Side-chain changes in a minibinder against a staphylococcal YolD-like protein

The target is a YolD-like family protein from Staphylococcus.

Target sequence: MIPEQYERINAFIENQNKITMPSLSDDQFNILNRRLIEKYTTHQLAMISYFRNGTIHSIAAYIKRIDTLKRYITISNENGSQTMKLKFAVLCYIE

Starting binder sequence: MNESAEERFFREVYEDLMREVGRLAREGKMRKARRLKRAAEELKRTRNVLAAGNKAMEVFMSPQ

A model of the two together, with the target as the first chain:
Amino acid sequence: MIPEQYERINAFIENQNKITMPSLSDDQFNILNRRLIEKYTTHQLAMISYFRNGTIHSIAAYIKRIDTLKRYITISNENGSQTMKLKFAVLCYIE
Amino acid sequence: MNESAEERFFREVYEDLMREVGRLAREGKMRKARRLKRAAEELKRTRNVLAAGNKAMEVFMSPQ
């Protein structure tokens, strides 16, 4: 199997496992909002579930910034050495 | 009077949105300024930052 065929086979397998972004009910959306603000204002470690490339991912992180105008949050590890931006639109659940 | 961390967060977001309203108004973009002000008022009433962000985005995506 040549490398190009292997990449095509892997892409096919990954596409078979992909889902669309789940729709949040009004209650789930309101809970997400309140948990986001709670974890941000209390500076507590959060378990953040988000949608990326057709799958749901989870990460333990601190919420360092909420940018309402640009609609993203910035999350980080404990000492801030690794940071990541997540758009509001990809957030699924925060605990 | 003691302002909770959550109340301070909402006040700061509201103030940030209203500064942008002022900027849009000074630039003559009055429709966008009025719509963004409505999003800031919705934030105050509902305390929902995600919804306010979505409404603000509608402002910037719309024609002037």

All structures here are computed models of binder and target together, and all outcomes are predicted rather than measured.

1. Problem: Binder F10, in helix 1, packs against target I37. What does F10L do? Solution: The change is predicted to stabilize the complex and is carried forward. L10 only grazes target I37, so added contact does not explain the gain. A smaller aliphatic side chain may simply fit more easily than a ring.

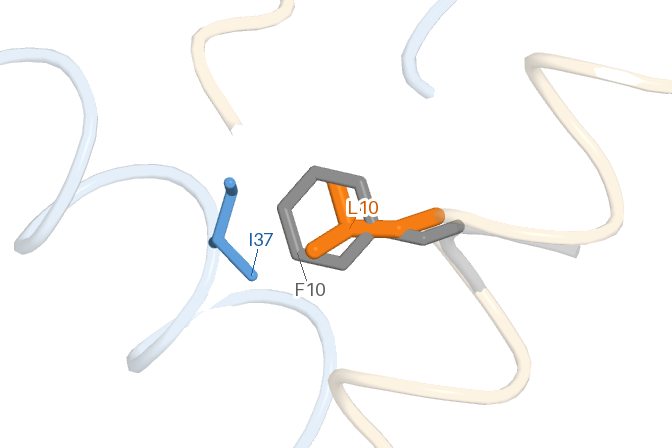
F10L beside target I37, with the old side chain gray, the new one orange and target residues blue. These views use one predicted model apiece and draw its polar contacts as dashes; the text counts only contacts that most of the models share.

2. Problem: Binder G53, in helix 3, lightly touches target T68, R71 and F88. How does G53E fare? Solution: The mutant scores far below the best design so far. E53 packs against target R71, but binder M57 loses R71 and binder F9 loses target T41. Although glutamate complements arginine in charge, there is probably too little room for it.

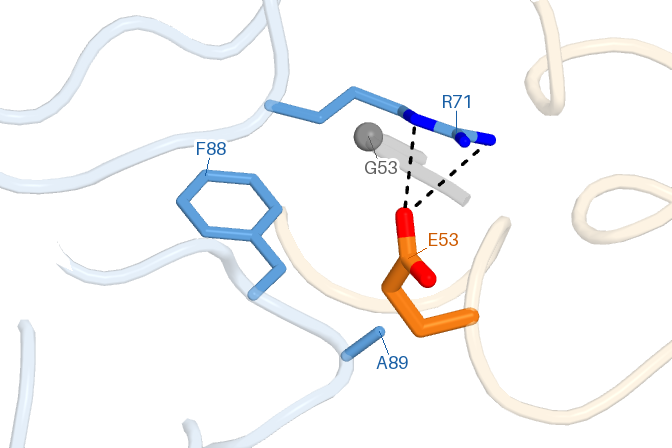
G53E with target R71, F88 and A89, the old binder laid onto the new pose.

3. Problem: Binder F9 lies against target I37, Y40, T41 and I66, and binder A51, in helix 3, against target F29. What follows from F9Y with A51K? Solution: The pair is computed to be unfavorable. Y9 keeps the same partners, while K51 keeps target F29 and adds a hydrogen bond to target N30. Burying polar groups may be costly, but the contacts do not explain the decline or single out either change.

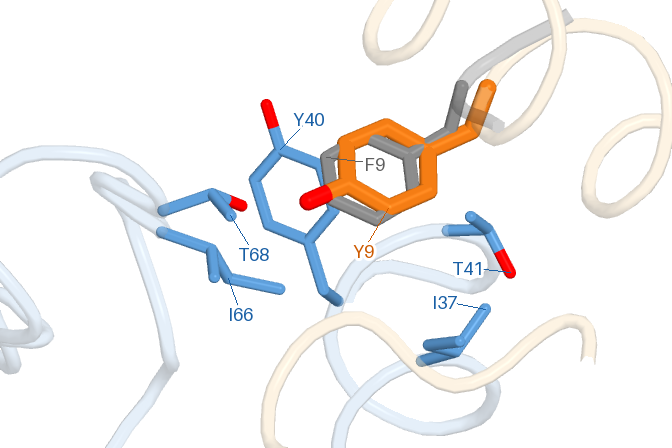
F9Y with target I37, Y40, T41, I66 and T68.

4. Problem: Binder N48, in the loop before helix 3, hydrogen-bonds to target N30 and rests on N33, while binder F9 covers the patch around target Y40. What if F9K and N48L are combined? Solution: They are predicted to destabilize the complex greatly. No reliable pose emerges. A charge on a largely hydrophobic patch, a lost hydrogen bond, or both could be responsible.

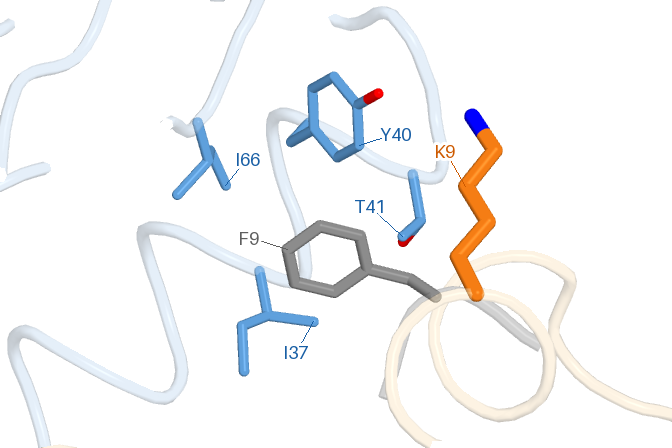
F9K laid onto the earlier design's pose, with target I37, Y40, T41 and I66.

5. Problem: In helix 3, binder A51 meets target F29 and binder M57 meets target R71. How does A51K with M57K compare? Solution: This mutant scores far below the best design so far, and its placement is uncertain. Lysine at 57 might be repelled by target R71, but A51K also appears in an earlier unfavorable pair and may share the blame.

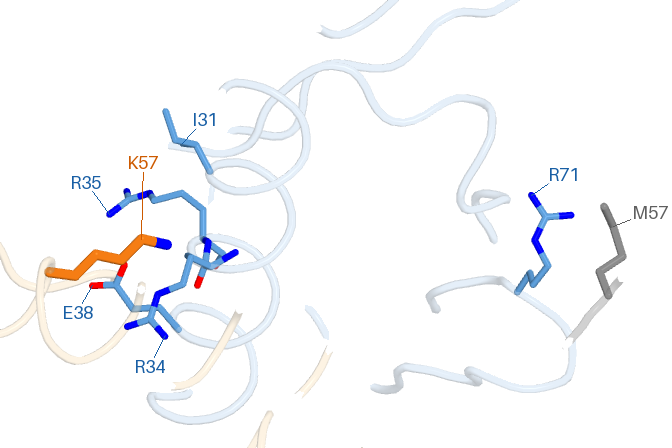
M57K laid onto the earlier design's pose, with target I31, R34, R35, E38 and R71.

6. Problem: Binder N48 contacts target N30 and N33. What does N48L do alone? Solution: It is computed to be highly unfavorable, leaving no dependable pose. Leucine is similar in size to asparagine but its side chain cannot hydrogen-bond, which suggests that this position needs polar atoms. N48L could account for mutant 4 by itself, so the effect of F9K remains unknown.

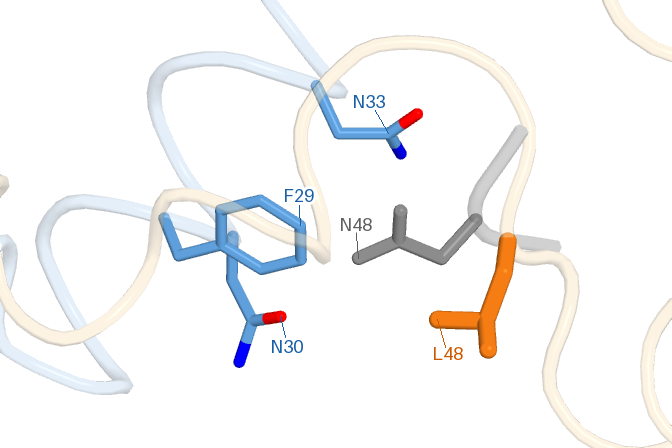
N48L laid onto the earlier design's pose, with target F29, N30 and N33.

7. Problem: Binder L10 just brushes target I37. What is the effect of L10Y? Solution: The change is predicted to destabilize the complex strongly. Y10 packs against target I37, while neighboring binder F9 loses target T41. Both aromatic residues tried here touch I37 more than leucine does yet score below it, so a ring may disturb how helix 1 sits.

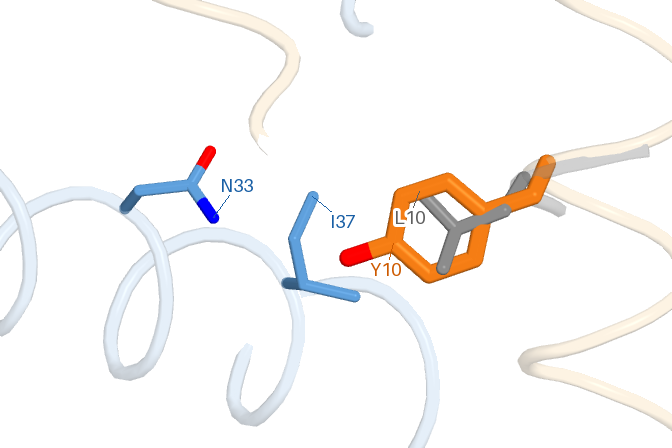
L10Y with target N33 and I37.

8. Problem: Binder E20, in helix 1, leans on target L69. Binder V49, at the start of helix 3, packs against target I37 and hydrogen-bonds through its backbone to target N33. What comes of E20N with V49S? Solution: The mutant scores far below the best design so far and has no trustworthy pose. Serine plausibly gives up hydrophobic packing, though the shorter side chain at 20 may matter too.

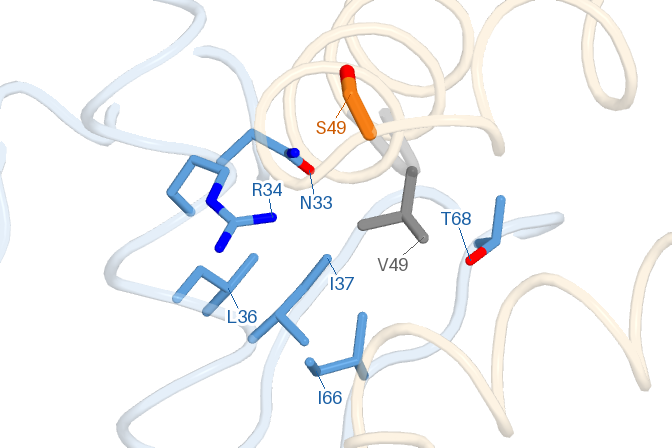
V49S laid onto the earlier design's pose, with target N33, R34, L36, I37, I66 and T68.

9. Problem: Binder G53 sits just within reach of target T68, R71 and F88. How does the uncharged G53Q fare? Solution: It is computed to be very unfavorable. Q53 packs against target R71 and F88, and binder N54 gains target F29, but binder F9 loses target T41. Since glutamine and glutamate both score poorly, bulk is a likelier cause than charge.

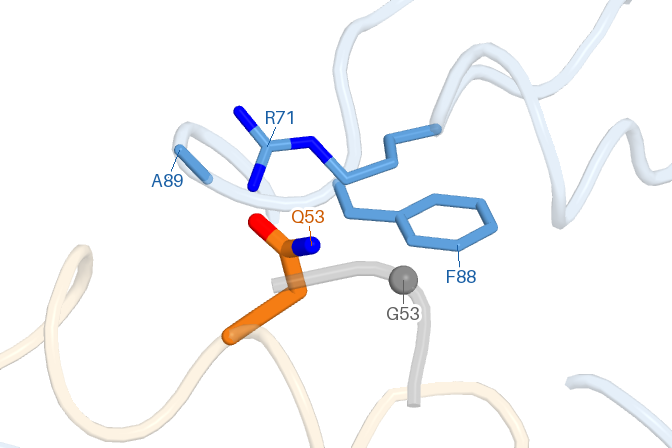
G53Q with target R71, F88 and A89, the old binder laid onto the new pose.

10. Problem: Binder K37, in helix 2, has no lasting target contact, while binder N48 engages target N30 and N33. What do K37R and N48H do together? Solution: They are predicted to stabilize the complex, and both are kept. H48 packs against target F29, N30 and N33 and hydrogen-bonds to both asparagines. Binder L50 gains a backbone hydrogen bond to target N33, though binder F9 loses target T41. Binder R37 makes no steady contact, so histidine's polar ring is the likelier contributor, but it is not tested alone.

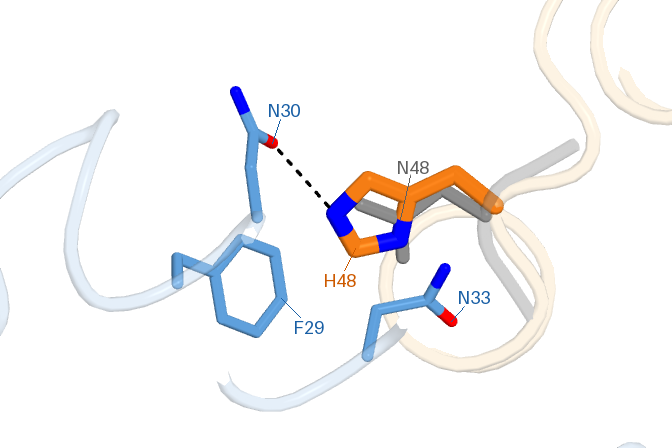
N48H with target F29, N30 and N33.

11. Problem: Binder L43, in helix 2, makes no consistent target contact, and binder A56, in helix 3, grazes target L69. What about L43F with A56I? Solution: The mutant scores above the best design so far and replaces it. I56 packs against target T68 and L69, and binder V49 reaches target F88. Binder R47 loses its backbone hydrogen bond to target N33 but also its closeness to the like-charged target R34, and binder H48 stops packing against target N30. The gain could come from covering the target loop, from F43 adjusting the binder's own packing, or from both.

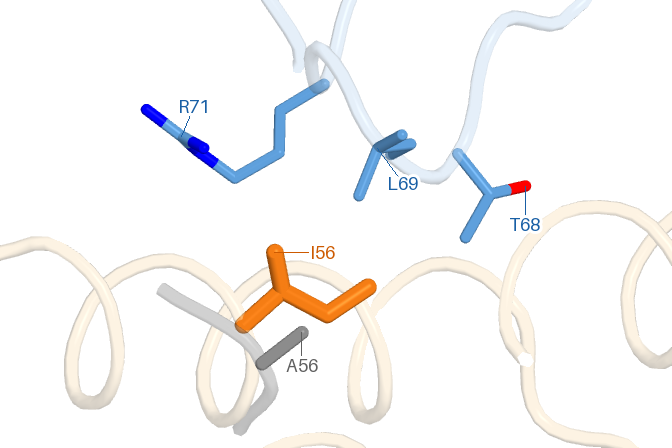
A56I with target T68, L69 and R71.

12. Problem: Binder A51 now only skims target F29, and binder I56 rests on target T68 and L69. What results from A51L with I56A? Solution: The pair is computed to be about neutral and is not adopted. L51 packs against target F29, while A56 hardly reaches target L69. Among other shifts, binder N54 gains a hydrogen bond to target R71 and binder V49 loses target F88. Gains and losses may cancel.

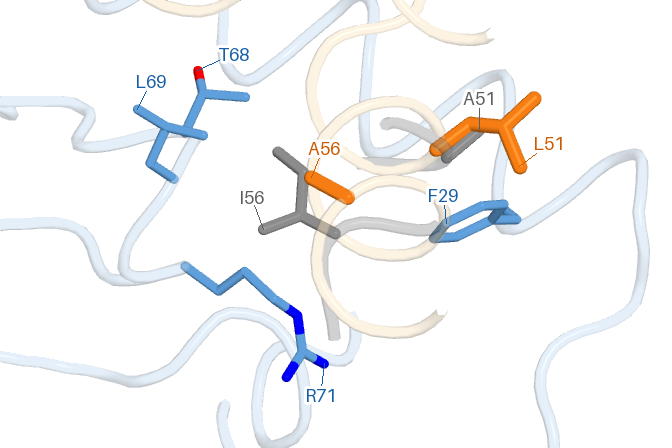
I56A and A51L with target F29, T68, L69 and R71.

13. Problem: Binder loop residue R47 lightly touches target N33 and I37, as binder G53 does target T68, R71 and F88. How does R47S with G53E fare? Solution: A large destabilization of the complex is predicted, with no well-defined pose. G53E is already highly unfavorable alone, so crowding at 53 is the probable cause, and little can be said about R47S.

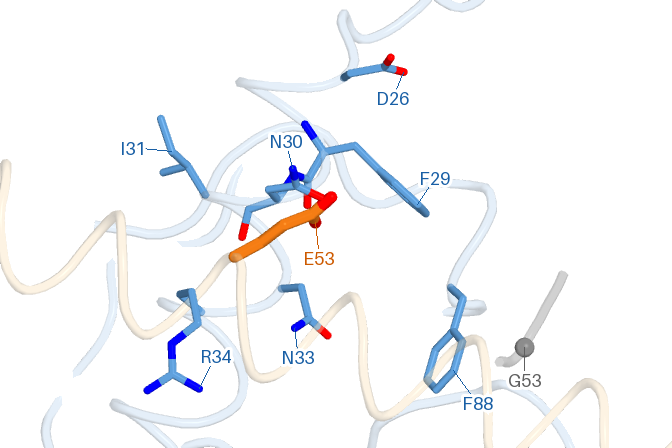
G53E laid onto the earlier design's pose, with target residues including F29, N30, N33 and F88.

14. Problem: Binder L36, in helix 2, has marginal contact with target L69, as does binder A51 with target F29. What happens with L36I and A51P? Solution: The mutant scores far below the best design so far. The pose shifts: P51 meets target F88, and binder I36 has no steady contact. Binder H48 loses its hydrogen bond to target N33, and binder I56 leaves target T68 and L69. Proline may distort the start of helix 3, although L36I could contribute.

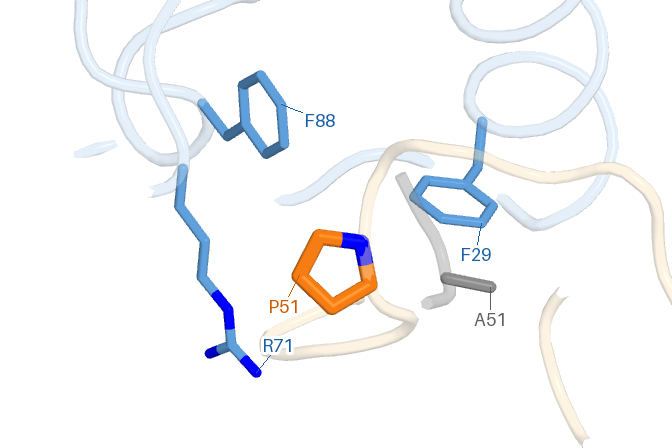
A51P with target F29, R71 and F88.

15. Problem: Binder A51 brushes target F29, and binder I56 covers target T68 and L69. What does A51Q with I56A do? Solution: It scores about level with the best design so far, which is retained. Q51 and A56 only graze target F29 and L69, respectively. Binder L17 loses target L69 and binder V49 loses target F88, while binder F9 and H48 regain packing against target T41 and N30. Along with mutant 12, this suggests that I56 is not essential.

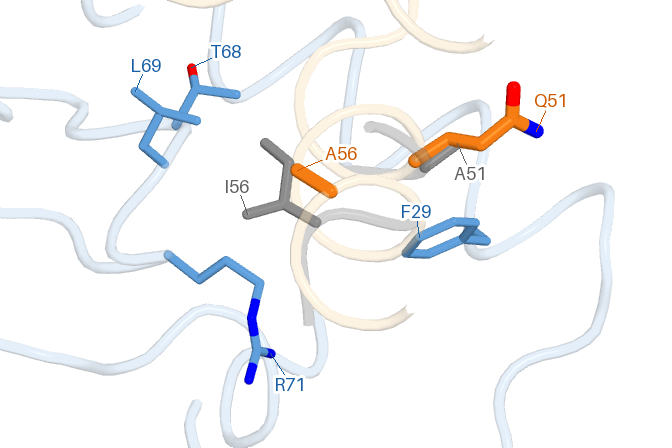
I56A and A51Q with target F29, T68, L69 and R71.

16. Problem: In helix 1, binder A5 and L10 make faint contact with target T41 and I37, respectively. What is the effect of A5S with L10K? Solution: The pair is computed to be strongly unfavorable, and the binder cannot be placed reliably. Lysine may bring charge into a hydrophobic spot and serine may weaken the helix, but their effects are not separated.

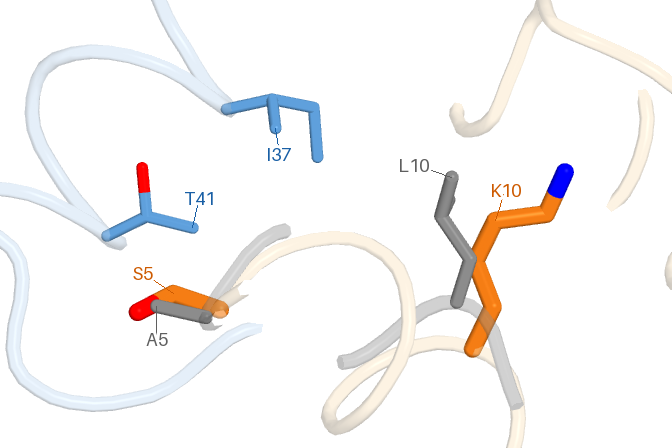
A5S and L10K laid onto the earlier design's pose, with target I37 and T41.

The best design overall is mutant 11, which carries F10L, K37R, L43F, N48H and A56I. It scores far above the start, and its interface is modeled with confidence.

Final binder sequence: MNESAEERFLREVYEDLMREVGRLAREGKMRKARRLRRAAEEFKRTRHVLAAGNKIMEVFMSPQ

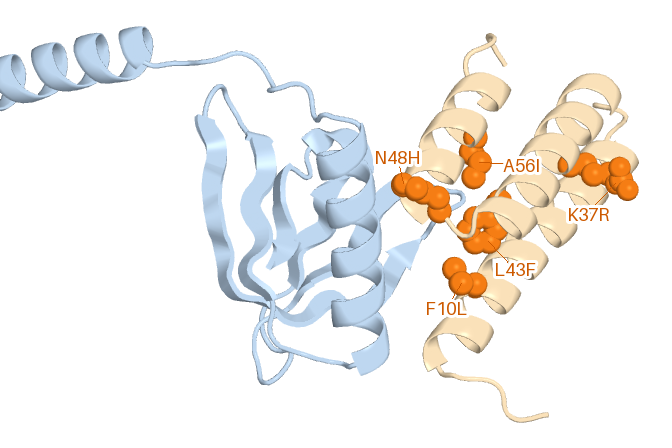
The final complex, with the target pale blue, the binder pale orange and side chains that differ from the start as orange spheres.

The predictions favor a mostly hydrophobic binder face with a polar anchor. Binder F9 covers target I37, Y40 and I66, while binder V49 and L50 fill the surface formed by target F29, L32, L36, I37 and F88. Binder V13, L17, E20 and I56 surround target T68 and L69, binder M57 lies against target R71, and binder E6 forms a salt bridge with target R34. The anchor is a hydrogen-bonding side chain at binder position 48, histidine in the best design, facing target N30 and N33 and backed by backbone hydrogen bonds from binder V49 and L50.

Elsewhere on the binder, the models favor glycine at 53 and leucine at 10, with some apparent latitude at 51 and 56. They argue against long side chains at 53, aromatic rings at 10 and leucine at 48. On the weaker evidence of paired changes, they also discourage lysine at 9, 10, 51 or 57, serine at 49 and proline at 51.